Biochemist: The target is a type IV restriction endonuclease Mrr domain-containing protein from Enterococcus.

Target sequence: MNELLTENEVVEIMMSYLNSQGYTIERYATTTQTGIDIEAFKNGNKICIEAKGATSSMKDSARYGKPFNDNQVKNHIGKAVVAALKVLNQECKDTISAIALPNNATHKKQINEIQTPLKQLGIKVFLVSKDNVLDYF

Starting nanobody: EVQLVESGGGLVQAGGSLRLSCAASGFTFSDNAYGWYRQAPGKQRVVVASISPGGYRAYPDSVKGRFTISRDNAKNTVYLQMNSLKPEDTAVYYCAKIEFDDGKAYEHWGQGTQVTVSS

Backbone model:
């Protein structure tokens, strides 16, 4: 059974993951809210996470329950990278900028294609499934 | 009125097991995340388990593989199964509701239950 995570589910999983790692969640957003998806603190260090899902969160969408195709995933990752870069530009030097993506072949393939520059910029990537959060790079 | 009541604590020998329960009332149980925290004398309260509304479970390395959090939405109860207990696990254990509302996170705490692990 393929279980497709919505963006809201990725956010919920990431918040519980961060909580288990000792972070306090300061702010979060759902698909109907603006801003970075998660802001959290641990020992004075801030992490900001932009999250993407594998399927639409909107039940009325024609694509509800269907995985995003390669072009949609490319666009979502592009928006996530821009958001992550804005965090690096706007926040203090100790802030960690991160992207959380569904752990599936399409998202993993595309994020791997830009791995080296993301690492050089210090942008972290998490791969998320219903039962695991992988600190990917 | 939000209430979280922990039970199941006590004295146990090293290597033993305990199961803590957290009975919740006064709110919609299934919508929330929950956690178990512990506080040893003179130390800060630290997380030992977390569970999302959808059932994703996570743990710090110090207890991973020994502790299991679970939830029973029908009984409005959160559990912590603690196995292979060590003297360093001695602490007051707290259940917490982690409410995510209007873009902010709020923690609501129980009164705690004492766990003592003797060698």
């Amino acid at each position: 059974m393929n279980e497709l995570l919505t963006e809201n589910e990725v956010v919920e999983i990431m918040m519980s993951y961060l909580n288990s790692q000792g972070y306090t969640i300061e702010r979060y957003a759902t698909t109907t809210q603006t801003g970075i998806d998660i802001e959290a603190f641990k020992n004075g260090n801030k992490i900001c996470i932009e999250a993407k899902g594998a399927t639409s969160s909107m039940k009325d969408s024609a694509r509800y329950g269907k995985p995003f195709n390669d072009n949609q995933v490319k666009n979502h990752i592009g928006k996530a990278v821009v958001a992550a870069l804005k965090v690096l530009n706007q926040e203090c030097k100790d802030t960690i900028s991160a992207i959380a993506l569904p752990n599936n072949a399409t998202h993993k393939k595309q994020i791997n294609e830009i791995q080296t520059p993301l690492k050089q910029l210090g942008i972290k990537v998490f791969l998320v499934s219903k039962d695991n959060v992988l600190d990917y790079f | 009125e939000v209430q979280l009541v922990e039970s199941g604590g006590g004295l146990v020998q090293a290597g033993g097991s305990l199961r803590l329960s957290c009975a919740a009332s006064g709110f919609t149980f299934s919508d929330n995340a929950y956690g178990w925290y512990r506080q040893a004398p003179g130390k800060q309260r630290v997380v030992v388990a977390s569970i999302s509304p959808g059932g994703y479970r996570a743990y710090p390395d110090s207890v991973k593989g020994r502790f299991t959090i679970s939830r029973d939405n029908a009984k409005n109860t959160v559990y912590l199964q603690m196995n292979s207990l060590k003297p360093e696990d001695t602490a007051v254990y707290y259940c917490a509701k982690i409410e995510f509302d209007d873009g902010k996170a709020y923690e609501h705490w129980g009164q705690g239950t004492q766990v003592t692990v003797s060698s």

Structural biologist: Every structure and outcome here is a computed prediction, not an assay measurement.

Biochemist: Numbering each chain sequentially, would the binder mutation p.Tyr56Leu, in CDR2, mature affinity?

Structural biologist: No, predicted affinity erodes. Tyr56 lies against the target's helical Ile13, Ser16 and Tyr17, and also Asp131, Asn132 and Val133. With leucine, the binder cannot be placed reliably, perhaps because a smaller, branched side chain cannot span that patch.

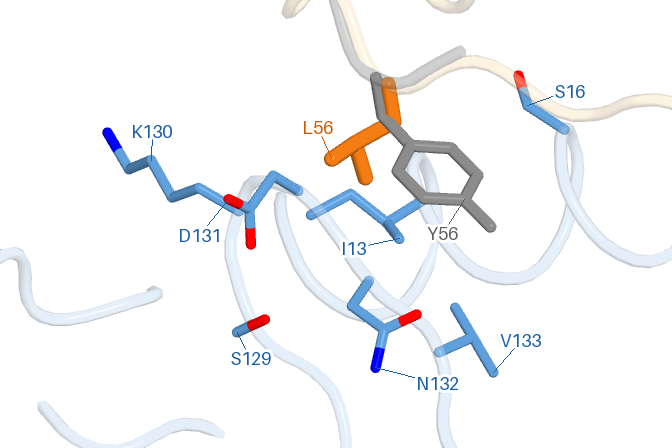
p.Tyr56Leu overlaid on the earlier pose, with the old side chain gray, the new one orange and target residues, including Ile13, Ser16 and Val133, blue. The close-ups each come from a single predicted structure, whose polar contacts are dashed; the text counts only contacts that most of the models share.

Biochemist: Would you expect p.Ser52Asn, also in CDR2, to help engagement?

Structural biologist: No, it should hinder it. Ser52 makes a backbone hydrogen bond to target Ser16, and the mutant's binding mode is uncertain. A larger side chain may crowd this close approach to the helix.

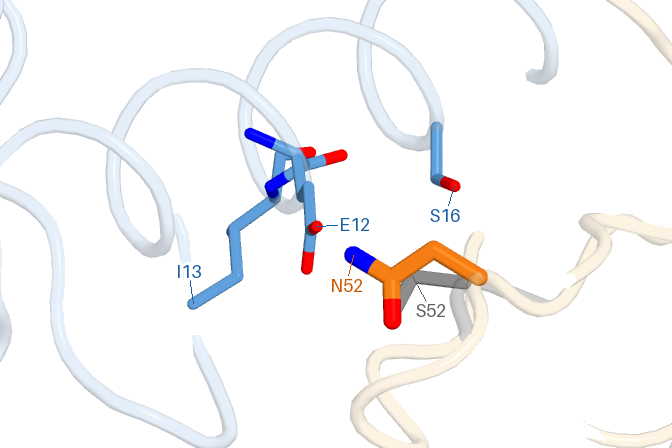
p.Ser52Asn overlaid on the earlier pose, beside target Glu12, Ile13 and Ser16.

Biochemist: In what direction, if any, would neighboring p.Pro53Arg move binding?

Structural biologist: Downward, in the prediction. Pro53 only grazes target Glu12. Arginine could in principle pair with that acid, but no dependable complex emerges. Proline's rigidity may help shape CDR2.

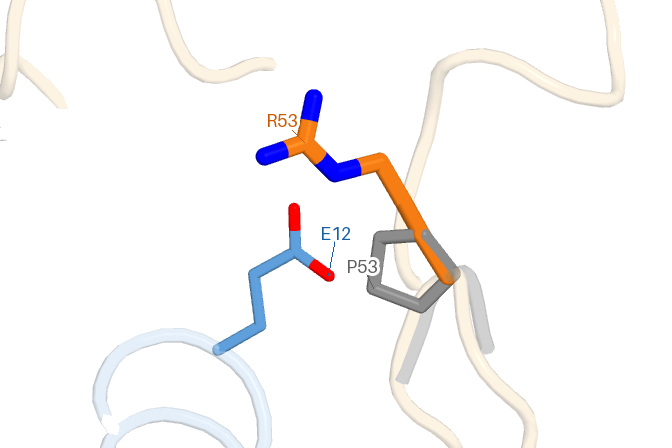
p.Pro53Arg overlaid on the earlier pose, beside target Glu12.

Biochemist: What does p.Tyr56Trp do to binding?

Structural biologist: It weakens predicted binding. Tyrosine's broad contact gives way to an uncertain arrangement, so aromaticity alone seems insufficient. The larger indole may fit poorly.

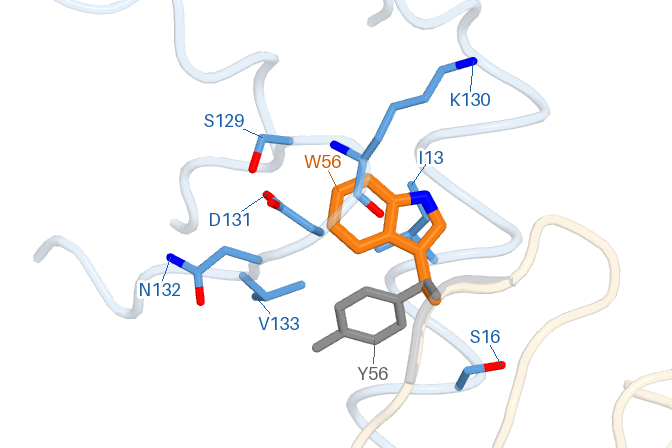
p.Tyr56Trp overlaid on the earlier pose, near target Ile13, Ser16 and Asp131.

Biochemist: Would p.Gly103Lys, in CDR3, count as affinity-maturing?

Structural biologist: No, computed affinity falls. Gly103 hydrogen-bonds to target Tyr28, backbone to backbone, while the lysine version has no trustworthy placement. Glycine's small size or flexibility may let the loop meet that strand.

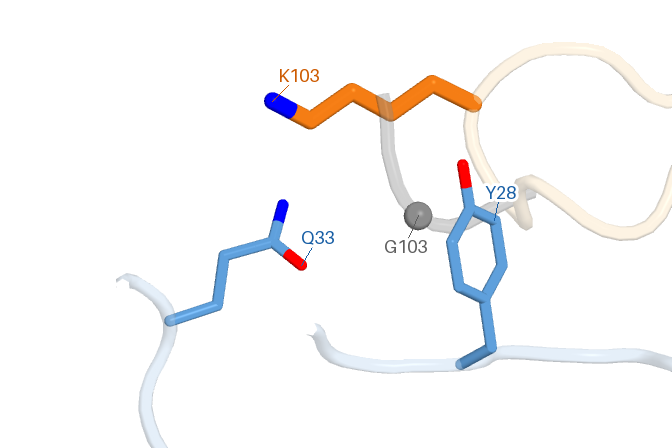
p.Gly103Lys overlaid on the earlier pose, near target Tyr28 and Gln33.

Biochemist: Should p.Ala105Val, in the same loop, help the binder engage?

Structural biologist: Yes, it should help. Ala105 touches target Ile25, whereas valine reaches both Ile25 and Tyr28, although binder Phe100 loses its Ile25 contact. The extra methyl groups probably cover this hydrophobic strand surface better. This becomes the best design so far.

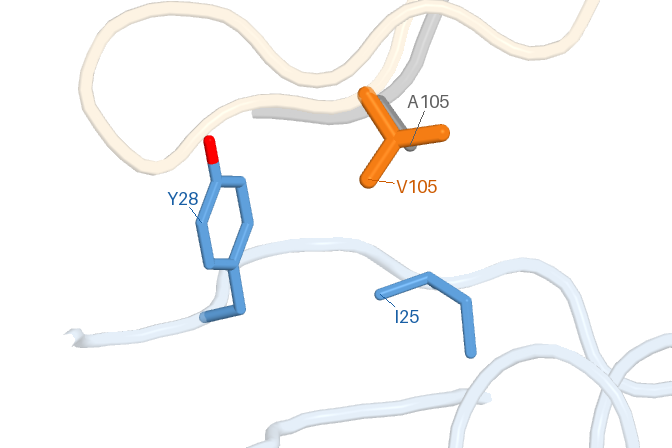
p.Ala105Val beside target Ile25 and Tyr28.

Biochemist: With Val105 in place, which way would p.Tyr56Met move binding?

Structural biologist: Sharply downward, by prediction, leaving the interface unresolved. Methionine is hydrophobic, but its flexible chain probably cannot replace a flat ring between the target's helix and the segment around Asn132.

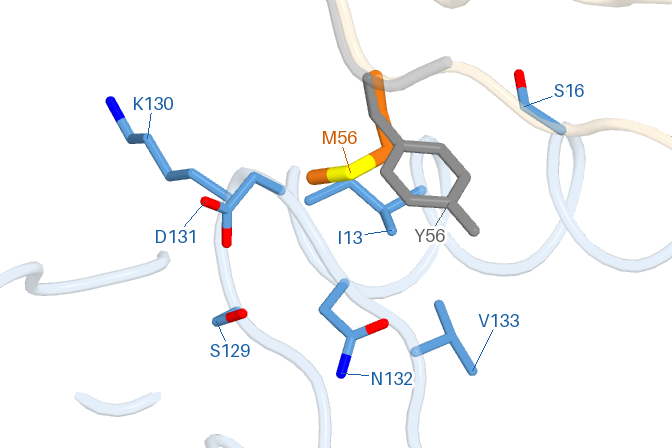
p.Tyr56Met overlaid on the earlier pose, near target Ile13, Asn132 and Val133.

Biochemist: How does p.Glu107Ser, in CDR3, affect binding?

Structural biologist: It greatly weakens modelled binding. Glu107 merely brushes target Asn19, and the serine design cannot be positioned with confidence. So slight a contact does not explain the loss.

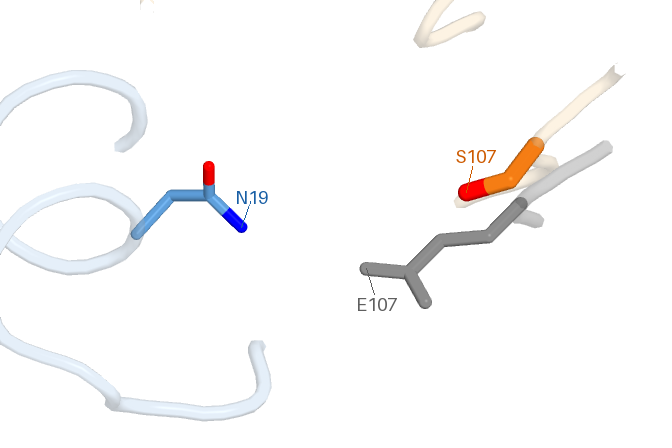
p.Glu107Ser near target Asn19.

Biochemist: Would p.Ala58Val, in CDR2, mature affinity?

Structural biologist: No, predicted affinity drops steeply. Ala58 lightly touches target Ser16, Tyr17 and Ser20. Valine's contacts are uncertain, but its branched side chain may be too bulky so near the helix.

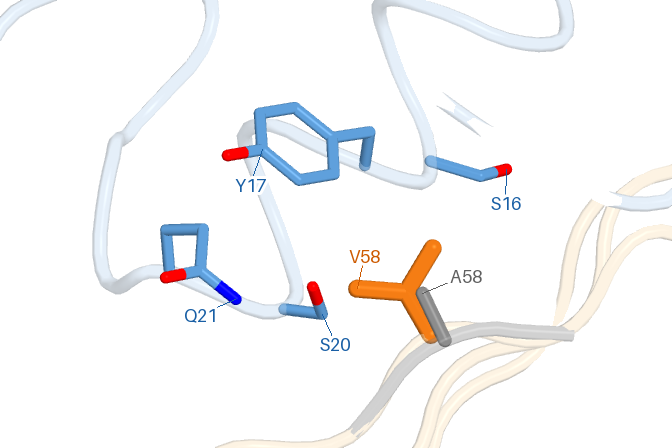
p.Ala58Val overlaid on the earlier pose, beside target Ser16, Tyr17 and Ser20.

Biochemist: Would you expect p.Ile98His, in CDR3, to aid engagement?

Structural biologist: Yes, it should help greatly. Ile98 hardly reaches target Asn19, whereas histidine rests against it and forms a hydrogen bond. Binder Val47 also gains contact with Asn19, while binder Tyr37 and Ser50 lose their hydrogen bonds to it. A polar ring plausibly suits that amide better than a hydrocarbon does. His98 joins Val105 in the best design so far.

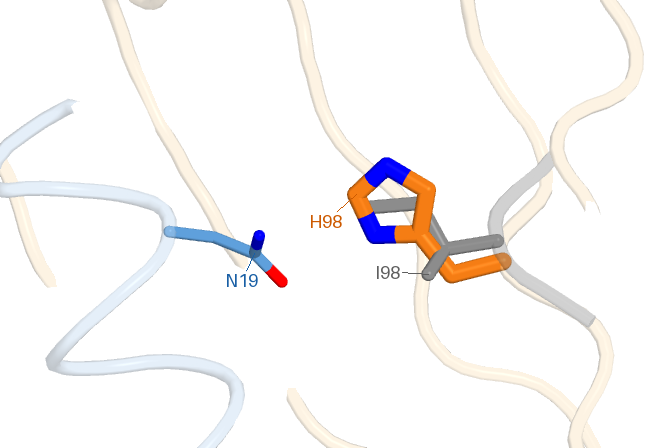
p.Ile98His beside target Asn19.

Biochemist: In what direction, if any, would p.Tyr59Ala, in CDR2, move binding from there?

Structural biologist: Predicted binding stays about where it is. Tyr59's backbone hydrogen bond to target Gln21 gives way to faint contact with Ser20 and Gln21, and binder Ser50 loses its packing against target Ser16. The ring seems dispensable, but the mutation is not carried forward.

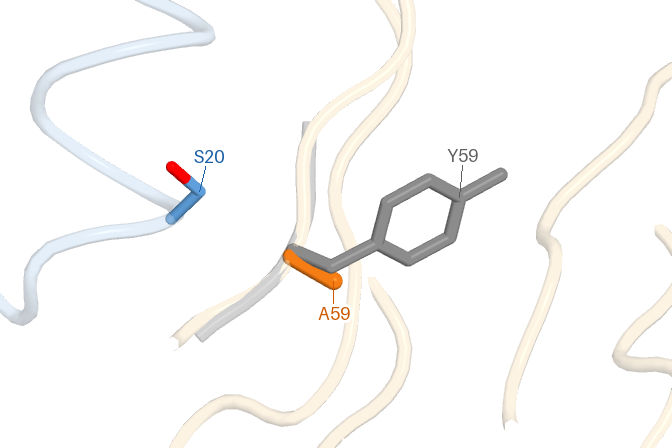
p.Tyr59Ala near target Ser20.

Biochemist: What does p.Gly103Ala do to binding?

Structural biologist: It severely weakens predicted binding. Where glycine pairs with the backbone of target Tyr28, alanine yields no reliable arrangement. Taken with lysine, this suggests that even a methyl group disturbs the loop's fit or shape.

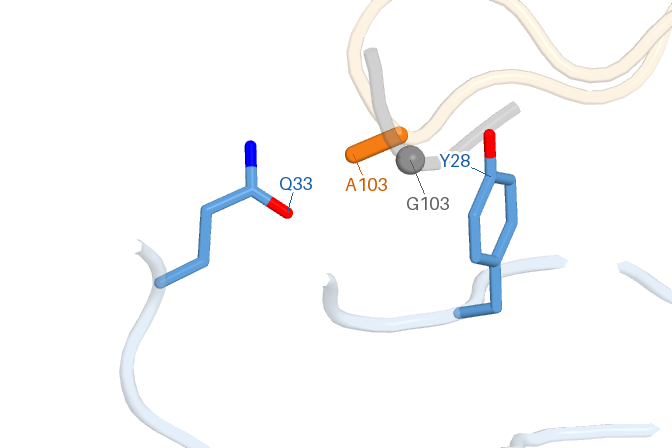
p.Gly103Ala near target Tyr28 and Gln33.

Biochemist: Would p.Tyr56Trp mature affinity now that His98 and Val105 are present?

Structural biologist: No, computed affinity falls far below that of the best design so far, and the binding mode is again unclear. Gains in CDR3 apparently cannot replace tyrosine's fit around target Ile13 and Val133.

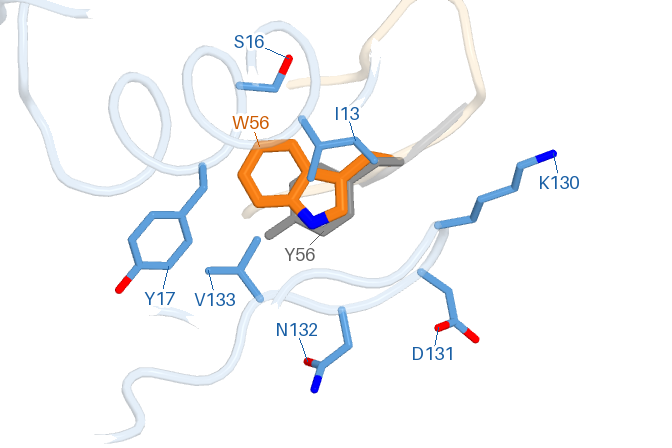
p.Tyr56Trp overlaid on the earlier pose, near target Ile13, Tyr17 and Val133.

Biochemist: Should p.Tyr59Arg help engagement?

Structural biologist: No, it should hinder it. Like alanine, arginine loses the backbone bond to target Gln21, only skims Ser20 and Gln21, and costs binder Ser50 its contact with target Ser16. These contacts do not explain why arginine fares worse.

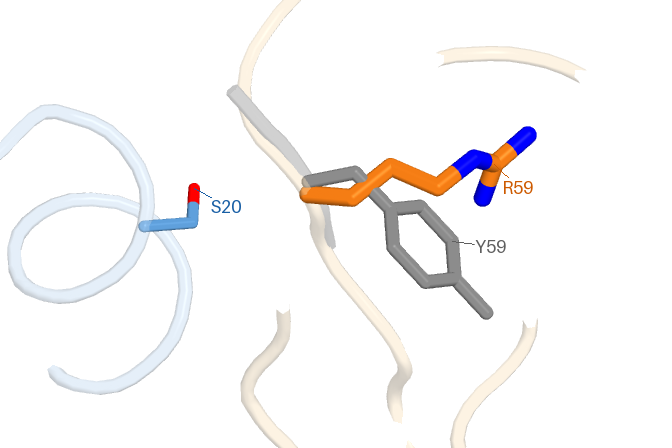
p.Tyr59Arg near target Ser20.

Biochemist: Which way would p.Ser50Gln, in CDR2, move binding?

Structural biologist: Far downward, in the prediction. Ser50 nestles against target Ser16 and Ser20 and hydrogen-bonds to the Ser20 backbone. Glutamine leaves the complex in doubt; though also polar, it is probably too long for that space.

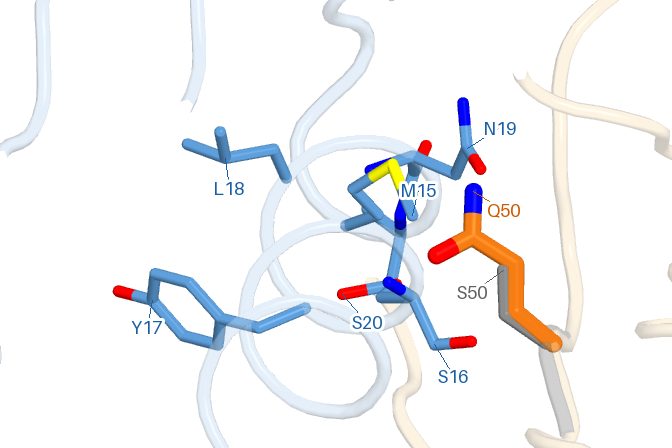
p.Ser50Gln overlaid on the earlier pose, beside target Ser16, Asn19 and Ser20.

Biochemist: What does p.Val105Pro do to binding?

Structural biologist: It greatly weakens modelled binding. The binder shifts, and proline meets target Glu26 instead of Ile25 and Tyr28. Binder Asp101 loses its backbone hydrogen bond to target Tyr28, and binder Ser50 its contact with target Ser16. Proline's constrained backbone may distort CDR3.

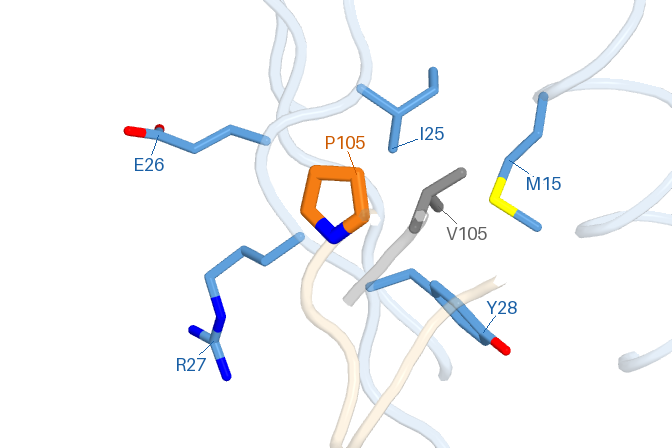
p.Val105Pro beside target Ile25, Glu26 and Tyr28.

Biochemist: Would p.Asp101Arg, in CDR3, be affinity-maturing?

Structural biologist: Yes, predicted affinity improves, and the mutation is kept. Arginine preserves the backbone hydrogen bond to target Tyr28. Binder Tyr37 and Ser50 regain their hydrogen bonds to target Asn19, while binder His98 and Val47 lose their contacts with it. The charge reversal might matter, but no new arginine contact explains the gain.

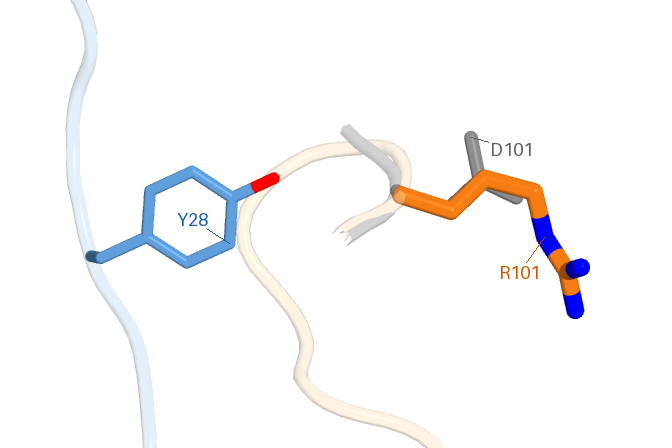
p.Asp101Arg beside target Tyr28.

Biochemist: Which design is best overall?

Structural biologist: The one combining p.Ile98His, p.Asp101Arg and p.Ala105Val. Its predicted binding is far better than the starting design's, and its interface is modelled with confidence.

Its sequence: EVQLVESGGGLVQAGGSLRLSCAASGFTFSDNAYGWYRQAPGKQRVVVASISPGGYRAYPDSVKGRFTISRDNAKNTVYLQMNSLKPEDTAVYYCAKHEFRDGKVYEHWGQGTQVTVSS

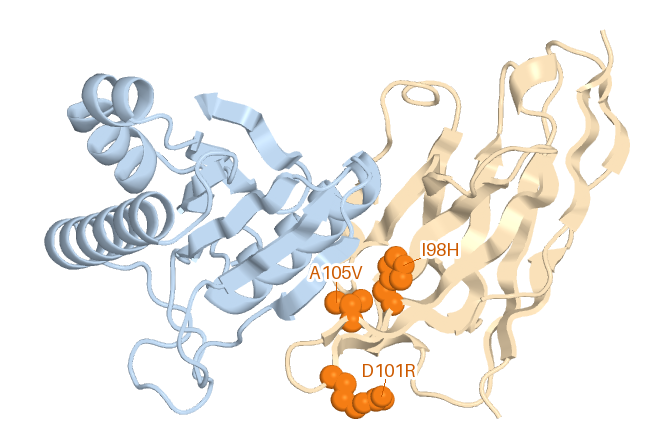
The whole final complex, with the target pale blue, the binder pale orange and the side chains that differ from the start as orange spheres.

Biochemist: So what does this target want from a binder?

Structural biologist: Along the target's helix, the predictions favor binder Tyr56, which bridges to the segment from Asp131 to Val133, and compact binder residues nearby: Ser50, Ser52, Pro53 and Ala58. Target Asn19 seems to prefer polar partners, supplied in the best design by binder Tyr37 and Ser50, while framework Val47 rests against target Ser20. Histidine is favored at binder position 98, although its direct contact does not persist.

Along the target's strand, they favor backbone hydrogen bonds to Tyr28 from binder Arg101 and Gly103. Binder Phe100 and Val105 add hydrophobic cover over target Met15, Ile25 and Tyr28.

In the binder, the predictions argue against leucine, methionine or tryptophan at 56, larger residues at those compact CDR2 positions, a side chain at 103, proline at 105, arginine at 59 and serine at 107. They also suggest that a residue with only light contact is not necessarily free to change.